Nanobody designs against a bacterial CGGC domain-containing protein

The starting design is a 124-residue nanobody, modelled against a bacterial CGGC domain-containing protein with all three CDRs in contact. Every effect described here comes from computed structures and predicted binding, and none has been confirmed by experiment.

Target sequence: MKIAILVNESTMDRCTGKGCFNAFYQQIDAFKSYSPEVELLGFTHVGGDLEHKIEKMINNGVDVVHLSSCLRAKYPEYQHLAHRLAEHFKVVGYTHGSEKGKSRDSISLDKKQRKVI

Starting nanobody: DVQLVESGGGLVQPGGSLRLSCAYSGSTSNIYIVDWYRQAPGKERELVAGILRGLTGYADSTNYADSVKGRFTISRDSAKNTVYLQMNSLKPEDTAVYYCNADSYSGDKVYSYWGQGTQVTVSS

Modelled complex:
């Protein structure tokens, strides 16, 4: 299982991501159901060239993208972002703490299935 | 609630072109993806093309069935709440009823909306 974490851009101004890394390495909160072999292949914010970052995650074989608990708390386009990512990945809409956020609950999306064939 | 209205279908010769429109109205703020499907007689409804509204400051994202790549182009006009399907180099196998589809999201709930469909017939 290969995963990546996206954080809010403004969060990177004032914190080191310790909450997300702690939850991942201890396999707690949003990461409690992963096997010990889980690989964290990316940790970045949602700003900049987001579409290039998505392409990199696809090419690196990411299966699941986690949206950080700070994204859920602060990012106005949280739901829209989750649906953009669900085109290619399973989306888990939090990292540390509870599935029930202070301002909104976490979104959870399977990779979007389409009948193309 | 969301309403979708397709238009622009008709009869064309092979090699011809048509432009389909899907106008959507109602509570549209949580619509991110608008898809075109088609259904030929005796066949399952299949995805033709989809467009995902880009995040603020980002371009829209599009996808196509392999059978229409290079011939069909999906686009969106946000000012008119309309999605278009430009269909070029039409073939008899493109003959179908074309449906516009959108999902609207409210919390964890998903509501799926469909238009009534528009007939496209490609025939000599």

Numbering is sequential along each chain and follows no antibody scheme. The binder's Tyr32, Leu52, Arg53, Leu55 and Tyr105 lie along the target helix that includes Gln79 to Glu87. Its Thr56 hydrogen-bonds to the target's Glu77, and its Tyr58 reaches the target's Gly48 and Leu50. Near the target's C-terminus, binder Asp35 and Asp103 form salt bridges with Arg114 and Lys112, respectively. All mutations are in the binder, and each design is compared with the baseline, the best design up to that point.

Y32D replaces the CDR1 tyrosine that rests against the target's Gln79, His80 and His83. Carrying Y32D, the binder is predicted to attach far less firmly. No reliable pose emerges, but a short, charged side chain is probably a poor substitute for a ring on this helix face.

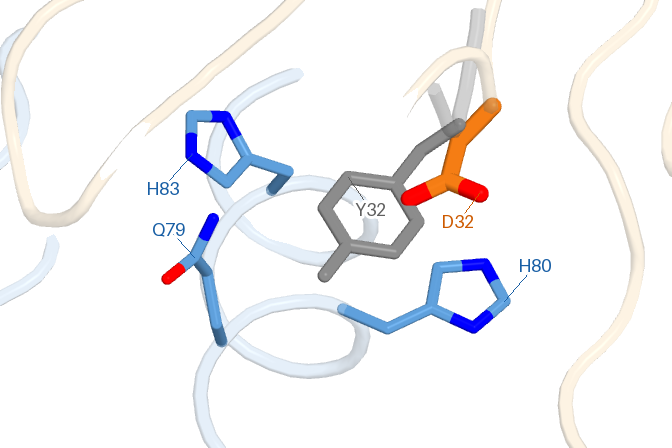
Y32D beside target Gln79, His80 and His83, with the old side chain gray, the new one orange and target residues blue. Throughout, dashed lines are the polar contacts of just the one model drawn; only those that persist from model to model count as bonds in the text.

Y32Q puts a neutral amide in place of the same ring. The predicted effect is unfavorable. Gln32 keeps only target His80, and although binder Gly107 gains a backbone hydrogen bond to His83, this apparently does not make up for the ring's broader coverage.

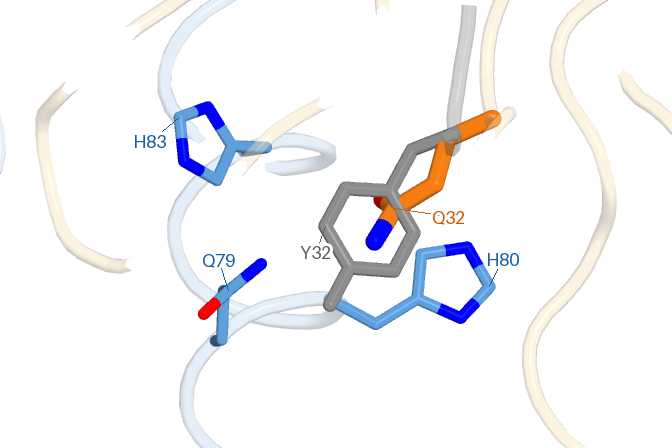
Y32Q with target Gln79, His80 and His83.

L55K changes the CDR2 leucine that nestles against the target's Glu77, His80 and Leu81. With L55K, the modelled association seems to deteriorate sharply, and the binder cannot be placed with confidence. Despite the nearby glutamate, lysine may be unable to bury its charge in a partly hydrophobic site.

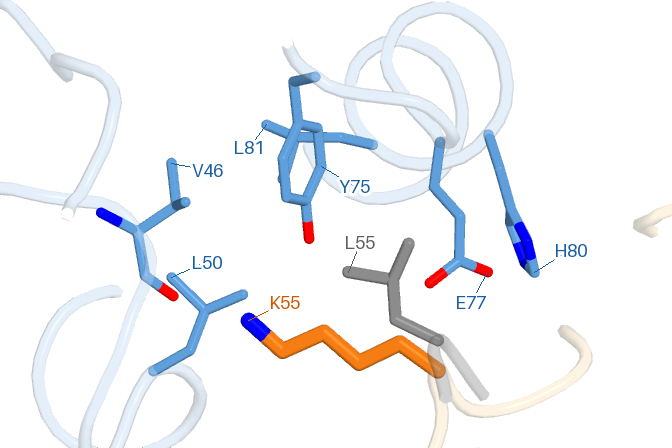
L55K, laid onto the earlier design's pose, with target Val46, Leu50, Tyr75, Glu77, His80 and Leu81.

Y32P/L55V alters both of these helix-facing side chains at once. The binder bearing the pair is predicted to stick far worse than the baseline, again without a dependable pose. Proline removes the ring and constrains the loop, while valine has less reach than leucine, so either or both could be responsible.

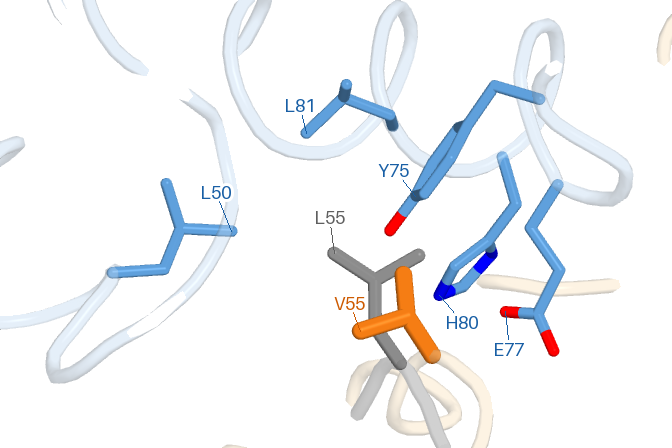
L55V with target Leu50, Tyr75, Glu77, His80 and Leu81.

Y32F removes only the hydroxyl from the ring lying on the target's Gln79, His80 and His83. This binder is expected to attach less firmly. Phe32 touches the same residues as tyrosine, so the contacts do not explain the loss.

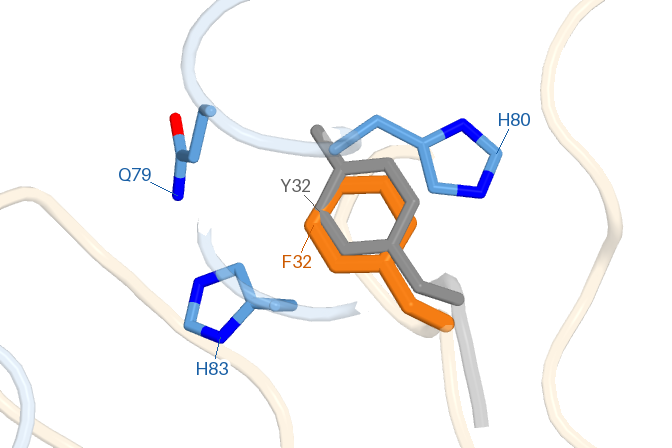
Y32F with target Gln79, His80 and His83.

I33T swaps a CDR1 isoleucine that leans on the target's Lys112 for a smaller, polar residue. The computed effect is favorable, and this design becomes the baseline. Thr33 only grazes target Glu87, but its neighbors shift. Binder Arg53 adds a hydrogen bond to His80, Tyr58 adds one to the backbone of Val46, and Tyr105 reaches Gln79, while Tyr32 leaves Gln79 and His80. The benefit may come from this reseating, or from removing a hydrophobic group from charged surroundings.

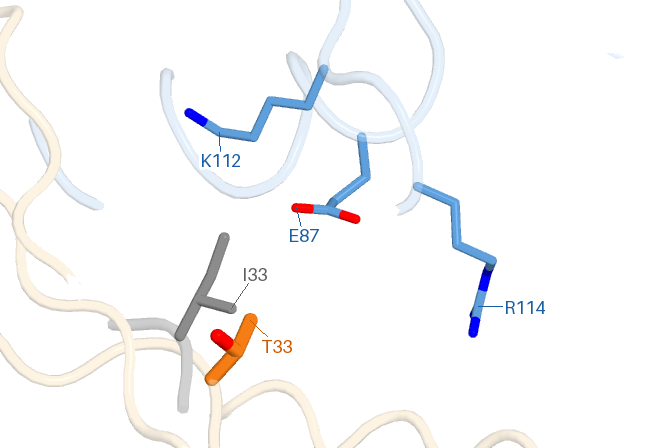
I33T with target Glu87, Lys112 and Arg114.

Y58L replaces the CDR2 tyrosine that hydrogen-bonds to the backbone of target Val46 and Gly48 and lies against Leu50. With Y58L, the predicted association seems to hold, and the baseline keeps tyrosine. Leu58 retains the Leu50 contact without the hydrogen bonds, suggesting that they add little net benefit.

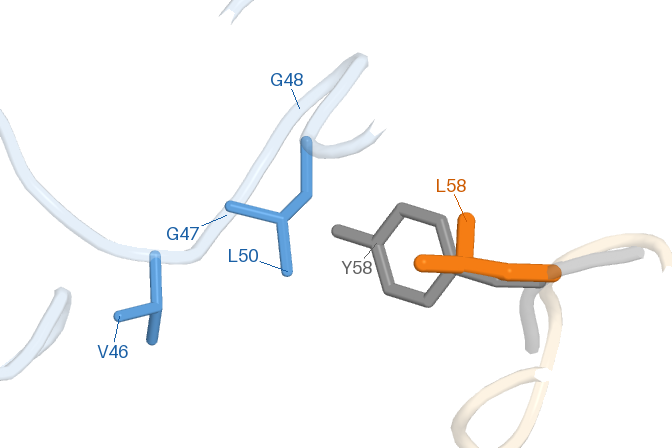
Y58L with target Val46, Gly47, Gly48 and Leu50.

V110I enlarges a CDR3 valine that just brushes the target's His83 and Lys112. The binder bearing V110I is predicted to stick about as well as the baseline, which stays unchanged. Ile110 makes fuller contact with His83, but this is probably too peripheral to matter.

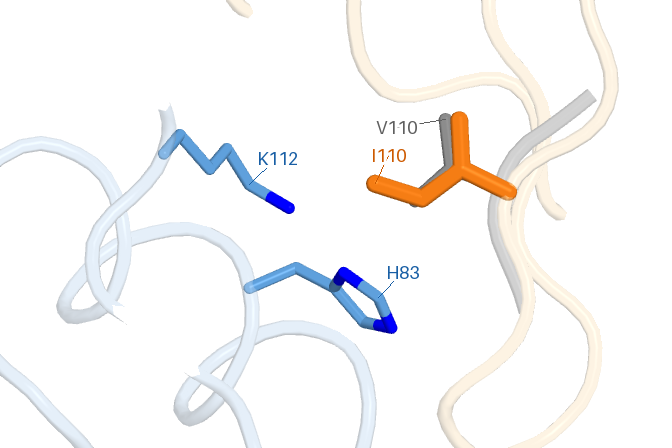
V110I with target His83 and Lys112.

R53K/S112A changes the CDR2 arginine that lies against target His80 and hydrogen-bonds to it through both backbone and side chain, along with a CDR3 serine that has no lasting target contact. Carrying both, the binder is expected to attach with about equal firmness, and neither is kept. Lys53 loses the side-chain bond but preserves the other contacts, Ala112 stays clear, and binder Asp35 gains a salt bridge to target Lys115. The backbone bond may be what counts at position 53.

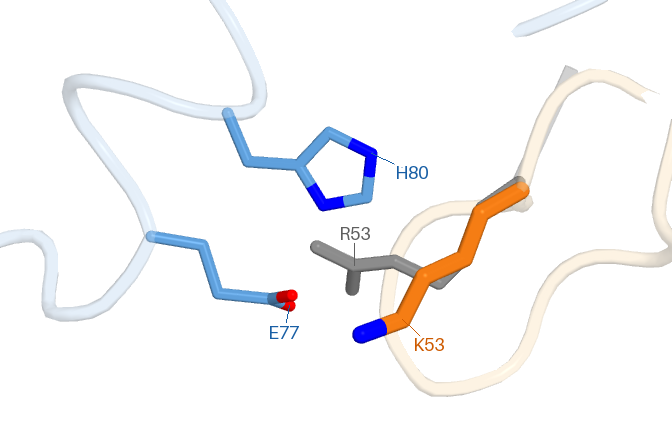
R53K with target Glu77 and His80.

T33R puts a long, positive side chain where threonine barely reaches the target's Glu87. The predicted effect is favorable, and this design becomes the baseline. Arg33 forms a salt bridge with Glu87, the likely source of the gain, since arginine offers both the reach and the complementary charge that threonine lacks.

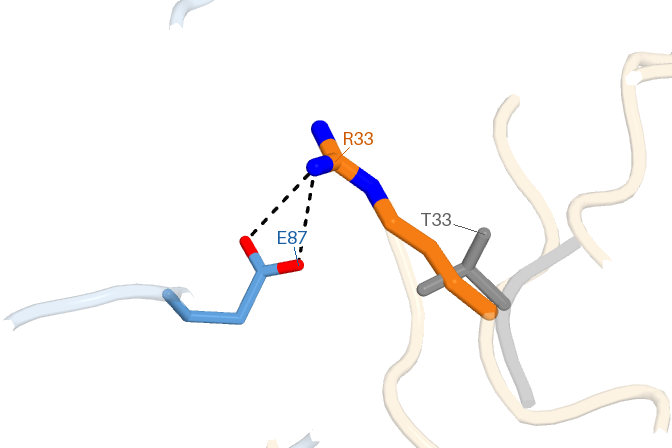
T33R with target Glu87.

G54I adds a branched side chain to a CDR2 glycine that hardly touches the target's His80. With G54I, the modelled association seems to deteriorate. Ile54 meets target Glu51 and Arg84 and makes a backbone hydrogen bond to His80. Elsewhere, binder Arg53 gains a salt bridge to Glu77, Leu55 reaches Leu50, and Tyr105 bonds to His80. However, the binder's Tyr32 loses His83, Leu52 loses Glu87, and Leu55 loses His80. The extra bulk appears to push the loops out of a better fit on the helix.

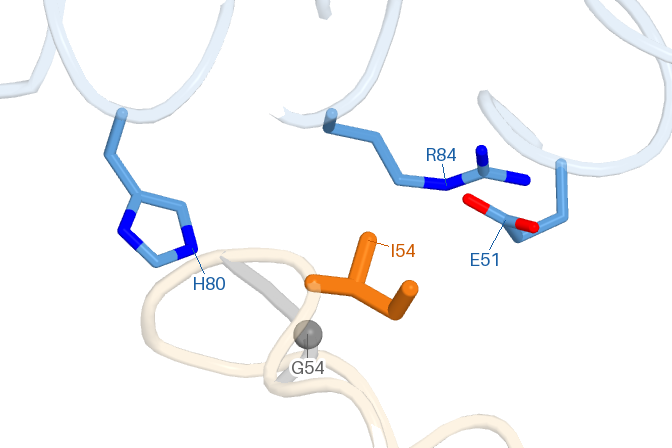
G54I with target Glu51, His80 and Arg84.

Y32W/V34L changes two CDR1 residues. In the current baseline, Tyr32 lies against the target's His83 and Lys112 and hydrogen-bonds to the lysine, while Val34 has no consistent target contact. The binder bearing the pair is predicted to stick better than the baseline and replaces it. Trp32 keeps both neighbors but hydrogen-bonds to target Glu87 instead, and Leu34 remains off the interface. A larger ring that donates to the glutamate is a plausible benefit, though leucine could help by shaping the loop, and the two effects are not separated.

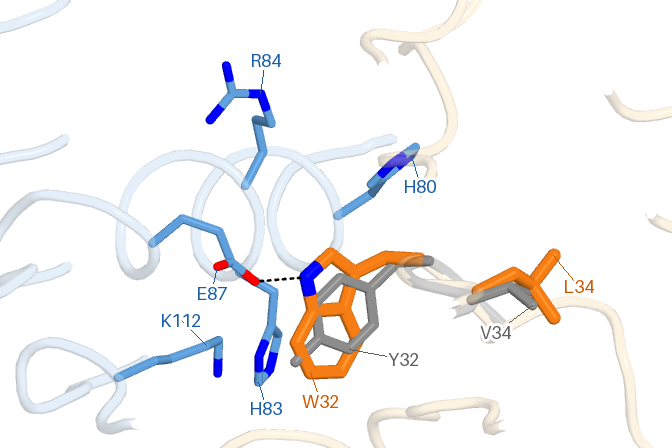
Y32W/V34L with target His80, His83, Arg84, Glu87 and Lys112.

W32Y/L55F returns tyrosine in place of the tryptophan bonded to target Glu87, and enlarges the leucine against target Glu77, His80 and Leu81. This binder is expected to attach less firmly. Tyr32 bonds to Lys112 again, and Phe55 extends its contacts to Leu50 and Arg84. Binder Tyr58 loses Val46 and Leu50, and binder Gly107 loses its backbone bond to Gln79. The cost could lie in the missing Glu87 bond, crowding by phenylalanine, or both.

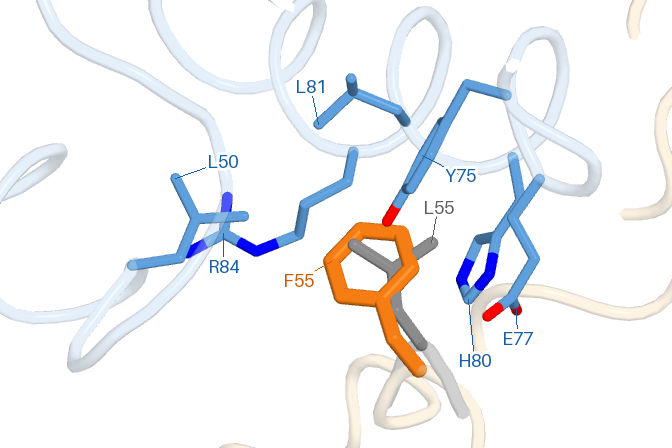
L55F with target Leu50, Tyr75, Glu77, His80, Leu81 and Arg84.

W32F/G107R changes the same tryptophan and the CDR3 glycine whose backbone hydrogen-bonds to the target's Gln79 and His83. The computed effect is unfavorable. Phe32 stays against His83 and Lys112 but cannot hydrogen-bond to Glu87. Arg107 preserves the backbone bonds, although binder Asp108 loses its bond to the backbone of target Ser108. The result fits a need for a donor on the ring, but the arginine may share the blame.

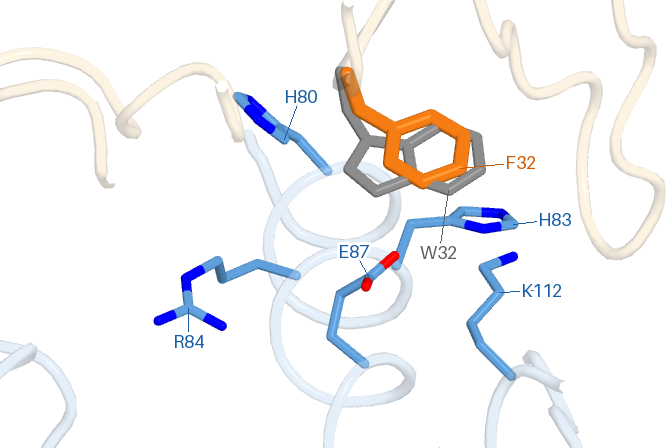
W32F with target His80, His83, Arg84, Glu87 and Lys112.

R53K, now on its own, replaces an arginine that rests on the target's His80 and bonds to it through the backbone. With R53K, the predicted association seems to hold, and arginine stays. Lys53 keeps only the backbone bond, supporting the idea that the main chain matters more here than the choice of basic side chain.

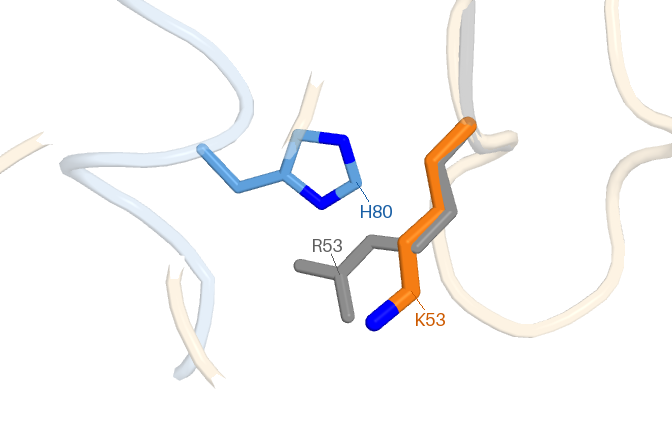
R53K with target His80.

T56S trims the CDR2 threonine whose backbone and side chain both hydrogen-bond to the target's Glu77. The binder bearing T56S is predicted to stick about as well as the baseline, which keeps threonine. Ser56 retains just the backbone bond, so the side-chain bond seems dispensable.

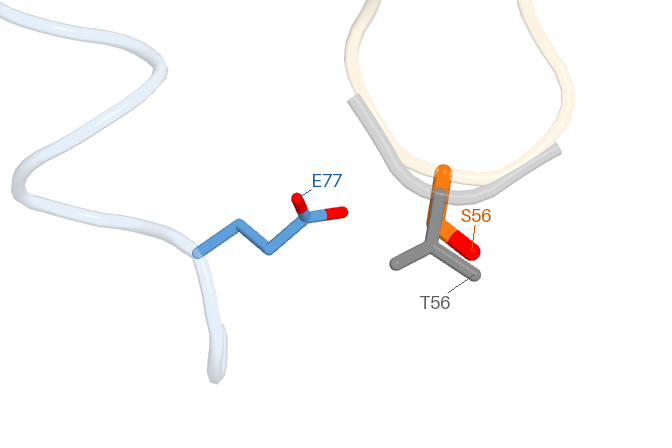
T56S with target Glu77.

R33H replaces the arginine that pairs with the target's Glu87 and sits near the like charge of its Lys115. Carrying R33H, the binder is predicted to attach far less firmly. His33 makes a hydrogen bond to Glu87 in place of the salt bridge. Binder Arg45 loses target Ile117 and Asn101 no longer lies against Lys115, while binder Leu47 picks up Ile117 and Tyr105 bonds to the His80 backbone. Shorter and mostly neutral, histidine probably cannot replace the charge pairing.

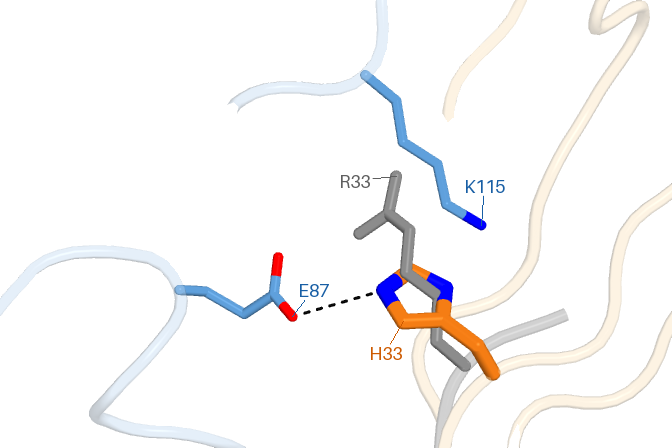
R33H with target Glu87 and Lys115.

G54V/D103Y changes the glycine skimming target His80 and the CDR3 aspartate that now forms a salt bridge with target Lys115. The predicted effect is unfavorable. Val54 touches Glu51 and makes a backbone bond to His80, while Tyr103 gives up the salt bridge and lies against Arg114. Binder Arg33 trades its proximity to Lys115 for contact with the similarly positive Arg114. Binder Leu55 gains Leu50, but Arg53 no longer rests on His80 and Arg45 loses Ile117. Bulk at position 54 and the lost charge pair are both plausible causes.

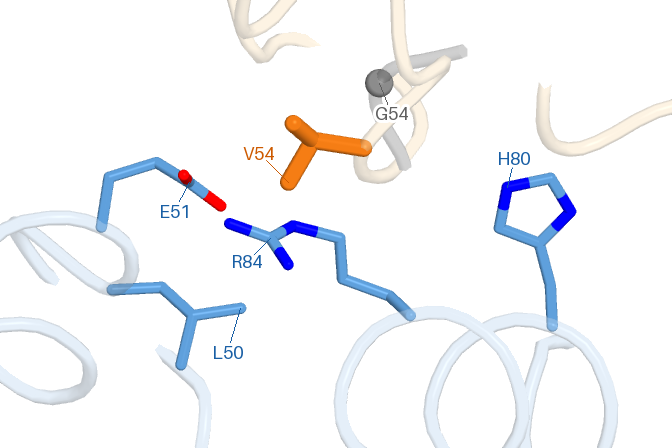
G54V with target Leu50, Glu51, His80 and Arg84.

The best design overall is the baseline established by Y32W/V34L, which differs from the start by Y32W/I33R/V34L. It is predicted to bind far better than the starting nanobody, with a confidently modelled interface.

Final nanobody: DVQLVESGGGLVQPGGSLRLSCAYSGSTSNIWRLDWYRQAPGKERELVAGILRGLTGYADSTNYADSVKGRFTISRDSAKNTVYLQMNSLKPEDTAVYYCNADSYSGDKVYSYWGQGTQVTVSS

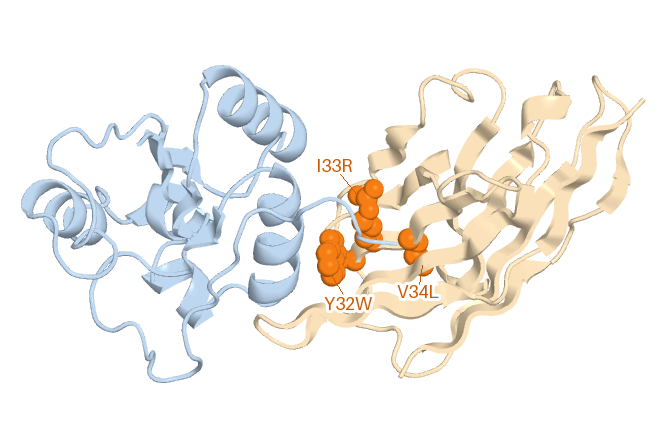
The whole final complex, with the target pale blue, the binder pale orange and the side chains that differ from the start as orange spheres.

The predictions favor a binder that covers the target's Gln79 to Glu87 helix and engages Glu87 from CDR1. The clearest preference is for a long, positive side chain at binder position 33, where arginine does much better than histidine. Position 32 favors a large aromatic residue with a hydrogen-bond donor, lying against target His83. Tryptophan does best, though only tested alongside Leu34. Binder position 55 favors leucine against target Glu77, His80 and Leu81, and position 54 favors glycine.

In the final model, the backbones of binder residues 53, 56 and 107 also hydrogen-bond to the target, while binder Asp35 and Asp103 pair with its Lys115. These acids seem worth retaining, although neither is tested alone. There is predicted room for lysine at binder position 53, serine at 56, leucine at 58 and isoleucine at 110, with no clear gain. The predictions argue against aspartate, glutamine or phenylalanine at 32, lysine at 55 and branched bulk at 54, and against accepting new contacts at the expense of the existing fit on the helix.